User: Which surface of the target, a rhodanese-like domain-containing protein from Henriciella, does this antibody Fv cover?

Target: MPVTKGDLMVRKAGGLLIDVRTPDEWRQTGVPVTAHTVSAEDPQFVQKVGELTGGDKSRRIALICRSDNRSAEARDTLMAAGFTNVTSINGGVTGPNGWIDADLPVRPYSN

Starting Fv: VH: QVQLVESGGGVVQPGRSLRLSCAASGFILSLYAMHWIRQSPGKGLEWVAIIRFGSSSTYYADSVKGRFTISRDNSKNTLYLQMNSLRAEDTAVYYCAKSASSLFRIKYGLDVWGQGTTVTVSS VL: DIQMTQSPSTLSTSVGDRVTITCRASQSIYDDIAWYQQKPGKAPKLLIYKASNLHSGVPSRFSGSGSGTEFTLTISSLQPDDFATYYCQQDDSGYTFGQGTKLEIK

Here is the predicted structure of the unmutated complex.
């Protein structure tokens, strides 16, 4: 899924966008303004995503990482846990044709 | 002990097919991302394919896309590489490798490798 | 696709030397790089993951550093067992290996 389609999904379809990078990466670049932050490296990743959905495993979710690989792996993790509507965003936050390249807005991360 | 053992290599003519197997022991194969990597004689490593845990999503190097298929049989704890339309440039030692990354959390590196099986594509 | 370029291609060294091998990515990969050691006739072995993390059982004379596009593998005091070929691999987007650096006895 391209970053622009992921942004539209959140703005128009009520989906969740989740930035699965590390806290250090969030601090360095900012986070997509519409994204929640849950690191894929967190041992509680699945549990924390479940909390964001209120336990609704049919909720539409888009995952974004630095570029491609981590969000694809995180998608597979969620699908194995029973999430049925998970997509990985191509280009990530900082990759070619990614969130920043598309001039999509970021917010600072201070936590 | 975690171990990977490849088999099914051999000498085949161009245009033919071959299926490689990679038997896993000491871990549940379907919980990890699994890769095939090849190395032509006297040359470097070339990544070939991945199959991810859960949904079994797959990704291929451009040089093999449309000809090779990575798959697994969870009941046999075995990874496969189906190689169709073989070419001389597919001649290599083929390794299977386990990612440290699993169903439970993302990690990094290919931490277990098999010893390889040799494929020779020759007239 | 992300290209990984290693230098040098071959390095002649002596036991006890400090060795530095470099890898350059065609675009930023932050720290998503691993280093592998391969001896003739053997499978590769993981040395370093995430640029600087030593894999279990790897001697402490090995270290990794770098971020963004430039990365180094350092062997602080070369041992006879360290003569091998070394590969970097990025795993940010795709899984591209560098072309390898052969470390030879001088």
């Amino acid at each position: 899924m391209p970053v622009t389609k992921g942004d539209l999904m959140v703005r128009k379809a009520g989906g969740l966008l989740i930035d699965v990078r590390t806290p250090d990466e969030w601090r360095q670049t900012g986070v997509p303004v519409t994204a929640h932050t849950v690191s894929a490296e967190d041992p509680q990743f699945v549990q924390k995503v479940g909390e964001l959905t209120g336990g609704d495993k049919s909720r539409r979710i888009a995952l974004i990482c630095r570029s491609d690989n981590r969000s694809a792996e995180a998608r597979d993790t969620l699908m194995a846990a029973g999430f049925t509507n998970v997509t990985s965003i191509n280009g990530g936050v900082t990759g070619p044709n990614g969130w920043i390249d598309a001039d999509l807005p970021v917010r600072p991360y201070s936590n | 002990q975690v171990q990977l053992v490849e088999s099914g290599g051999g000498v085949v003519q161009p245009g033919r097919s071959l299926r490689l197997s990679c038997a896993a022991s000491g871990f549940i194969l379907s919980l990890y991302a699994m890769h095939w990597i090849r190395q032509s004689p006297g040359k470097g490593l070339e990544w070939v394919a991945i199959i991810r845990f859960g949904s079994s999503s797959t990704y291929y190097a451009d040089s093999v896309k449309g000809r090779f298929t990575i798959s697994r049989d969870n009941s046999k704890n075995t990874l496969y590489l189906q190689m169709n339309s073989l070419r001389a440039e597919d001649t290599a030692v083929y390794y299977c490798a386990k990612s440290a990354s699993s169903l439970f959390r993302i990690k990094y590196g290919l931490d277990v490798w098999g010893q390889g099986t040799t494929v020779t594509v020759s007239s | 696709d992300i290209q990984m370029t290693q230098s040098p291609s071959t390095l002649s060294t002596s036991v006890g030397d400090r060795v530095t091998i470099t890898c350059r990515a065609s675009q930023s990969i932050y720290d998503d790089i691993a280093w592998y050691q391969q001896k003739p006739g053997k499978a590769p072995k993981l040395l370093i993951y995430k640029a600087s993390n030593l894999h279990s059982g790897v001697p402490s004379r090995f270290s990794g550093s770098g971020s963004g596009t430039e990365f180094t593998l350092t062997i602080s005091s070369l041992q006879p067992d360290d003569f091998a070929t070394y590969y970097c691999q990025q795993d940010d987007s795709g899984y591209t290996f560098g072309q390898g650096t052969k470390l030879e006895i001088k």

Reply: It covers the target's Arg66 to Asp68 loop and the helix from Asn69 to Ala80, with Glu25 and Glu41 on the flanks. VL mostly takes the loop and VH the helix. Numbering is sequential along each chain, and residues without a VH or VL label are the target's. All structures and binding changes here are computed, not measured.

User: The first variant swaps VH serine 57 to isoleucine and VL serine 28 to isoleucine. The former hydrogen-bonds to Asp76, and the latter grazes Arg66. Statement: these swaps would impair predicted recognition. True?

Reply: True, predicted recognition would be severely impaired. No reliable pose emerges. Greasy, branched side chains may suit these charged neighbours poorly, though either swap could be responsible.

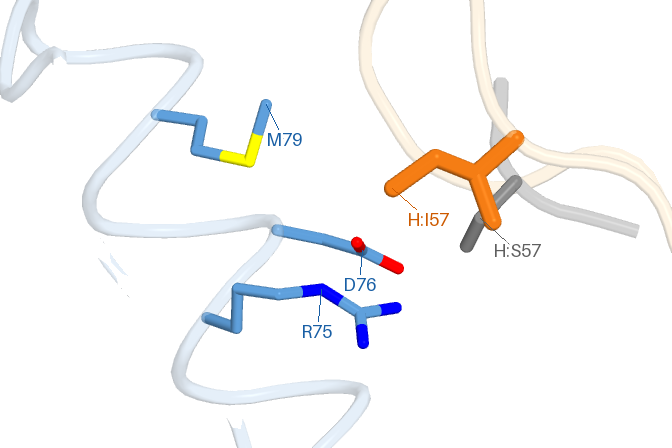
VH serine 57 to isoleucine near target Arg75, Asp76 and Met79, with the old side chain gray, the new one orange and target residues blue. These views use one predicted model apiece and draw its polar contacts as dashes; the text counts only contacts that most of the models share.

User: Next come VH arginine 105 to phenylalanine and VL tyrosine 30 to glutamate. The arginine touches Pro43 and bonds to Glu41's backbone; the tyrosine lies against Glu25, Gln28 and Arg66. Describe the predicted binding consequence.

Reply: Decline. It is steep, and the complex cannot be placed with confidence. Glutamate near Glu25 may be repelled, but losing the arginine could matter too.

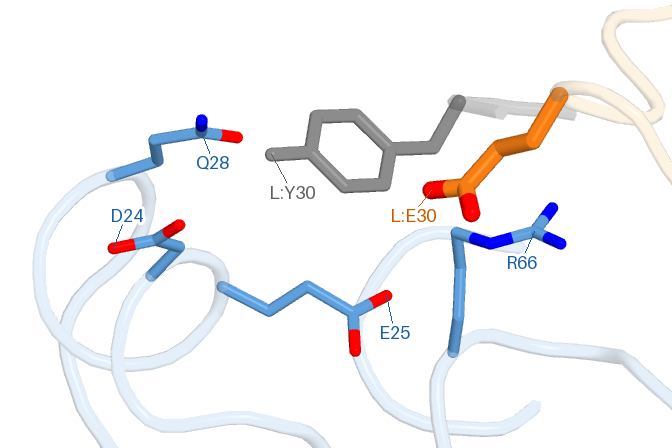
VL tyrosine 30 to glutamate beside target Asp24, Glu25, Gln28 and Arg66.

User: Take VL serine 28 to aspartate, at the edge of Arg66, with VL aspartate 32 to glutamine, replacing a salt bridge partner of Arg70. Is that neutral for predicted binding?

Reply: No, it's predicted to be strongly beneficial, and this becomes the running best. VL Asp28 makes a salt bridge and a backbone hydrogen bond with Arg66, while VL Asp92 gives up its own bridge there. VL Gln32 packs against Arg70 and hydrogen-bonds to it. Both arginines stay engaged, perhaps more comfortably, but the swaps share the credit.

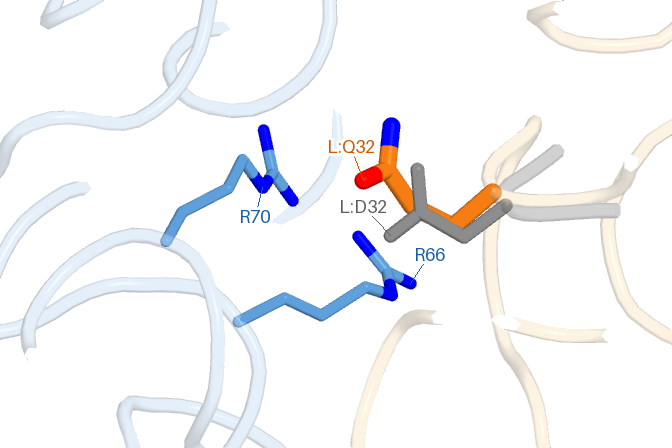
VL aspartate 32 to glutamine with target Arg66 and Arg70.

User: VH Ser102 only brushes Thr77. Should the VH serine 102 to tryptophan variant bind worse than the running best?

Reply: No, it is expected to bind about the same and is not kept. The tryptophan also just brushes Thr77, so its bulk probably finds little to grip.

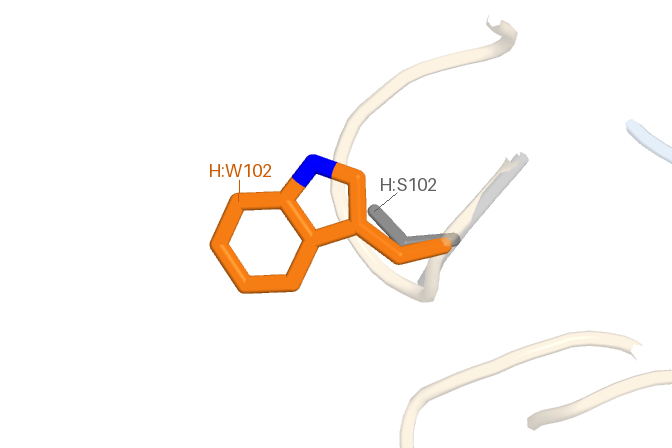
VH serine 102 to tryptophan, with no target residue near enough to draw.

User: Statement: VL aspartate 28 to threonine, at the residue now bridging to Arg66, would impair predicted recognition. True?

Reply: True, the predictions show impaired recognition. Threonine keeps the backbone hydrogen bond but cannot form the salt bridge. Although VL Asp92 resumes its bridge to Arg66, the decline suggests that a negative charge at VL 28 is useful in itself.

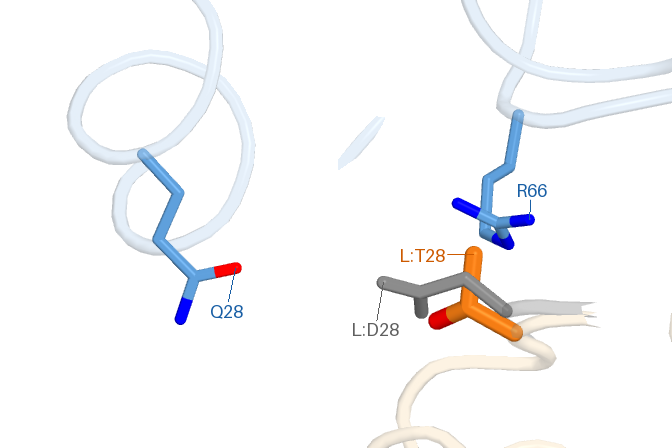
VL aspartate 28 to threonine near target Gln28 and Arg66.

User: Consider VH isoleucine 28 to threonine with VL tyrosine 30 to phenylalanine. The isoleucine has no lasting contact; the tyrosine now hydrogen-bonds to Asp24 and rests on Glu25 and Arg66. The predicted consequence?

Reply: None. The running best stands. VH Thr28 stays clear of the target, and VL Phe30 packs against Glu25, Gln28 and Arg66. The ring seems to matter more than its hydroxyl.

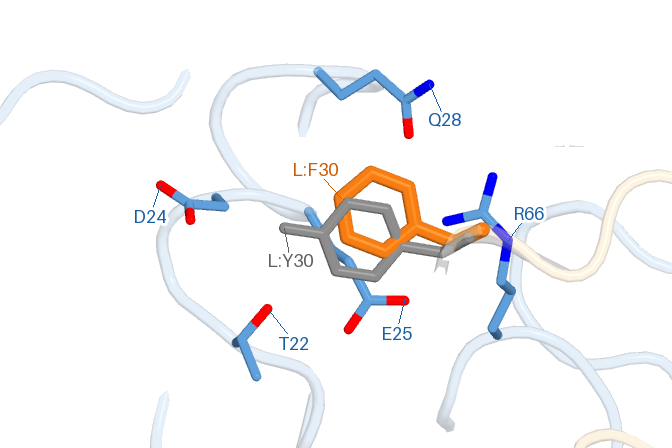
VL tyrosine 30 to phenylalanine among target Thr22, Asp24, Glu25, Gln28 and Arg66.

User: Now that same VL tyrosine 30 goes to asparagine, and VL aspartate 92 to glutamine. The aspartate touches Arg66, hydrogen-bonds to Ser67 and pairs backbones with Asp68 and Asn69. Is this neutral in the predictions?

Reply: No, it's predicted to be very detrimental. VL Asn30 hydrogen-bonds to Glu25, and VL Gln92 keeps the backbone bonds but loses the side-chain bond to Ser67. That loss, the missing ring, or both may explain it.

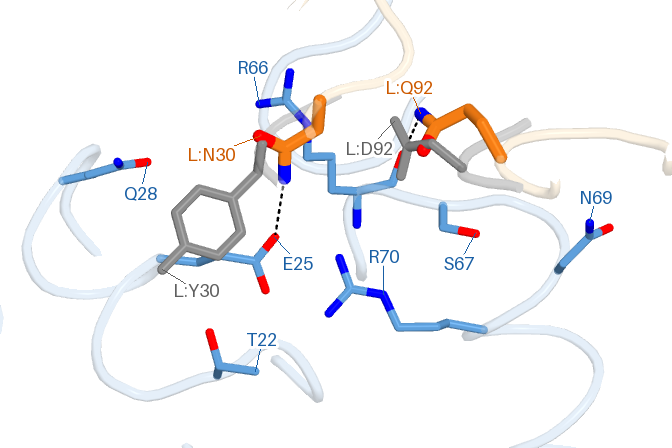
VL aspartate 92 to glutamine and VL tyrosine 30 to asparagine, with target Glu25, Arg66, Ser67, Asn69 and neighbours.

User: VH tyrosine 59 to phenylalanine, at a residue skimming Ala72, is paired with VL tyrosine 30 to phenylalanine, beside Asp24. Should this bind worse than the running best?

Reply: No, predicted binding is about the same, so neither swap is kept. VH Phe59 makes no persistent contact, while VL Phe30 lies against Asp24, Glu25, Gln28 and Arg66. Again the hydroxyl looks dispensable.

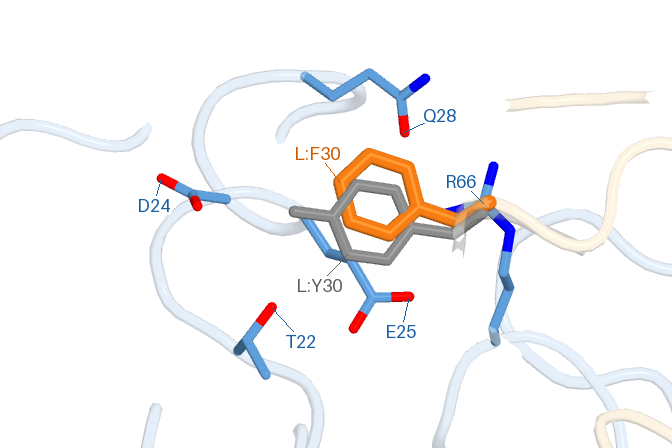
VL tyrosine 30 to phenylalanine with target Thr22, Asp24, Glu25, Gln28 and Arg66.

User: VL Gln27 rests on Pro96, and VL Ser93 hydrogen-bonds to Asp68. Statement: VL glutamine 27 to tyrosine with VL serine 93 to tyrosine would impair predicted recognition. True?

Reply: True, modelled recognition would suffer. Each ring touches its predecessor's partner, but the hydrogen bond to Asp68 disappears. That is a plausible cause, though neither swap is tested alone.

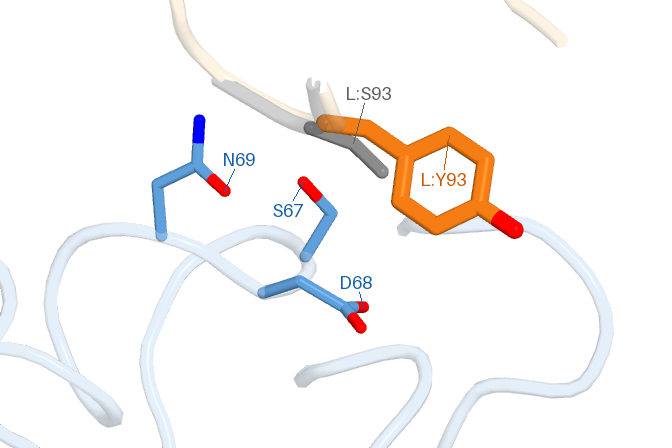
VL serine 93 to tyrosine beside target Ser67, Asp68 and Asn69.

User: What about VL aspartate 92 to leucine alone, where the aspartate lines the Arg66 to Asn69 stretch? Give the predicted consequence.

Reply: Decline. The drop is large, leaving no trustworthy pose. Leucine is similar in size but has neither charge nor side-chain hydrogen bonding, so this polar site probably needs the carboxylate.

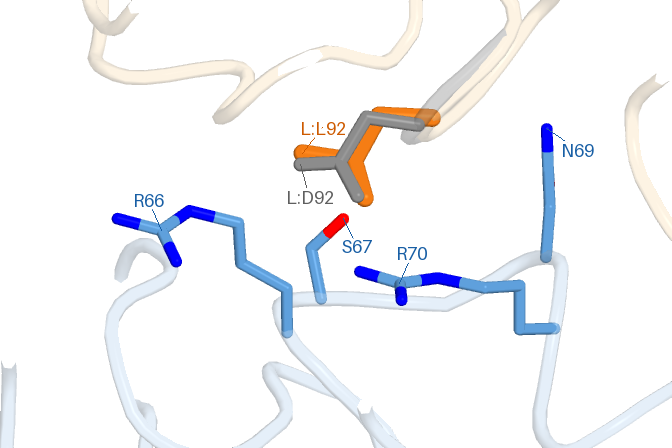
VL aspartate 92 to leucine, overlaid on the earlier design's pose, with target Arg66, Ser67, Asn69 and Arg70.

User: VH Tyr108 hydrogen-bonds to Glu41 and touches Arg70, while VL Tyr30 still meets Asp24, Glu25 and Arg66. Is VH tyrosine 108 to arginine with VL tyrosine 30 to aspartate predicted to be neutral?

Reply: No, it's highly detrimental to computed binding. VH Arg108 bridges to Glu73 and VL Asp30 to Arg66, but that aspartate also sits near the like-charged Glu25. The new bridges apparently cannot offset this repulsion and the lost rings.

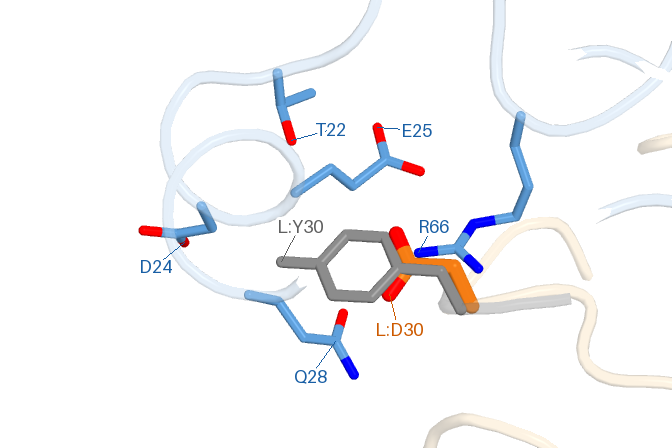
VL tyrosine 30 to aspartate among target Thr22, Asp24, Glu25, Gln28 and Arg66.

User: VL His55 has no regular target contact. Should VL histidine 55 to glutamine bind worse than the running best?

Reply: No, about the same is predicted, and the running best stays. Glutamine makes no regular contact either, which probably explains the indifference.

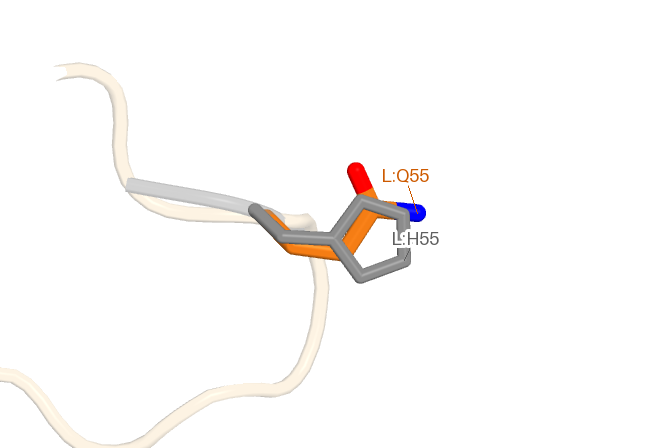
VL histidine 55 to glutamine, with no target residue within drawing range.

User: VH Ser101 hydrogen-bonds to Glu73, and VL Ile29 hardly reaches Arg66. Statement: VH serine 101 to arginine with VL isoleucine 29 to aspartate would impair predicted recognition. True?

Reply: True, recognition is expected to be impaired. VH Arg101 gains a salt bridge to Glu73, but VH Arg52 loses its packing there and VH Ile106 leaves Arg70. VL Asp29 remains marginal. The arginine may crowd its neighbours, or the aspartate may unsettle its own loop.

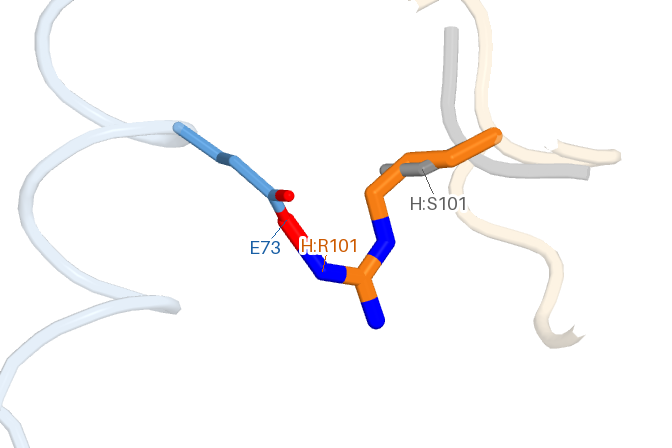
VH serine 101 to arginine beside target Glu73.

User: Take VH lysine 107 to glycine with VL aspartate 91 to asparagine. The lysine makes no stable contact, and the aspartate's backbone bonds to Asn69. A verdict on the predicted consequence?

Reply: Improvement. This becomes the running best. VL Asn91 keeps the backbone bond, VH Gly107 stays off the target, and VH Ile106 shifts from Glu73 and Ala74 toward Glu41. These contacts don't clearly explain the gain or which swap supplies it.

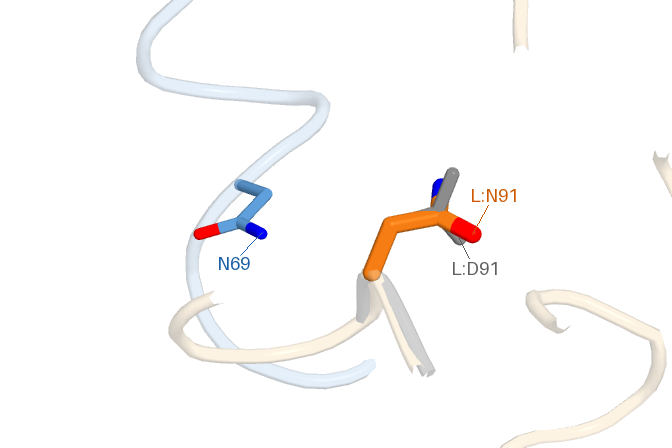
VL aspartate 91 to asparagine beside target Asn69.

User: VH Leu103 packs against Ala80. Is VH leucine 103 to proline neutral for predicted binding?

Reply: No, it's predicted to be beneficial and is carried forward. Proline still meets Ala80, and VH Ser55 gains a hydrogen bond to Arg75, although VH Arg52 loses its bridge to Glu73 and nears Arg75's like charge. Proline may stiffen the loop in a suitable shape.

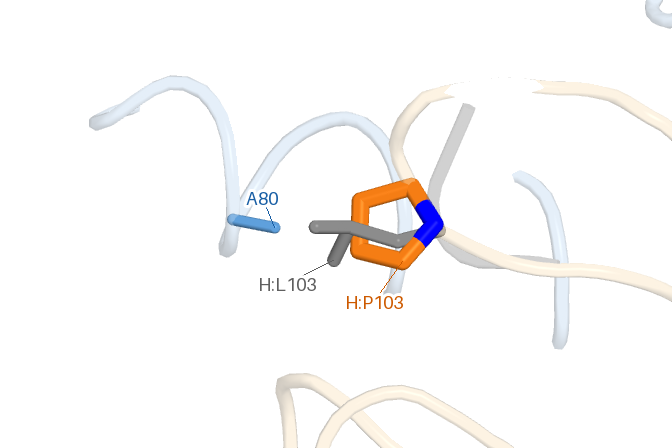
VH leucine 103 to proline beside target Ala80.

User: Which design is best overall?

Reply: The proline variant, predicted to bind far better than the start, with a confidently modelled interface. It carries VL Asp28, Gln32 and Asn91, plus VH Pro103 and Gly107.

Final Fv: VH: QVQLVESGGGVVQPGRSLRLSCAASGFILSLYAMHWIRQSPGKGLEWVAIIRFGSSSTYYADSVKGRFTISRDNSKNTLYLQMNSLRAEDTAVYYCAKSASSPFRIGYGLDVWGQGTTVTVSS VL: DIQMTQSPSTLSTSVGDRVTITCRASQDIYDQIAWYQQKPGKAPKLLIYKASNLHSGVPSRFSGSGSGTEFTLTISSLQPDDFATYYCQQNDSGYTFGQGTKLEIK

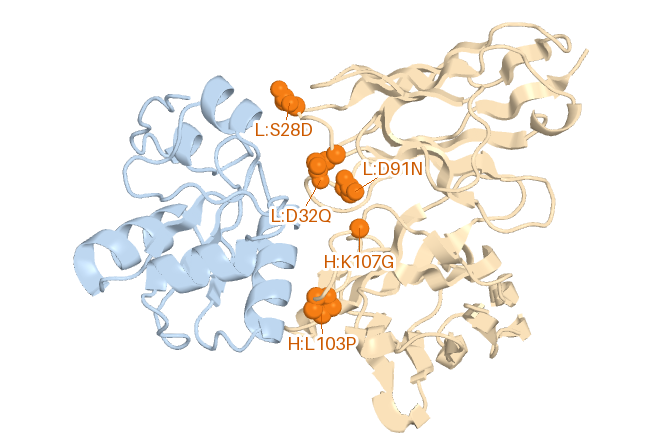
The whole final complex, with the target pale blue, the binder pale orange and side chains differing from the start as orange spheres.

User: So what does this target want from a binder?

Reply: The predictions favor a close polar fit along Arg66 to Arg70: aspartate at VL 28 for Arg66, aspartate at VL 92 for Ser67 and Arg70, and backbone bonds from VL 91, 92 and 94 to Asn69. With support only from paired swaps, they also favor an aromatic ring at VL 30, glutamine at VL 32, and small hydrogen-bonding serines at VL 93, VH 57 and VH 101. Proline is preferred over leucine at VH 103, against Ala80.

They disfavor leucine at VL 92 and threonine at VL 28. Less certainly, avoid acids at VL 30 beside Glu25 and bulky replacements for those serines. A new salt bridge alone does not ensure better predicted binding.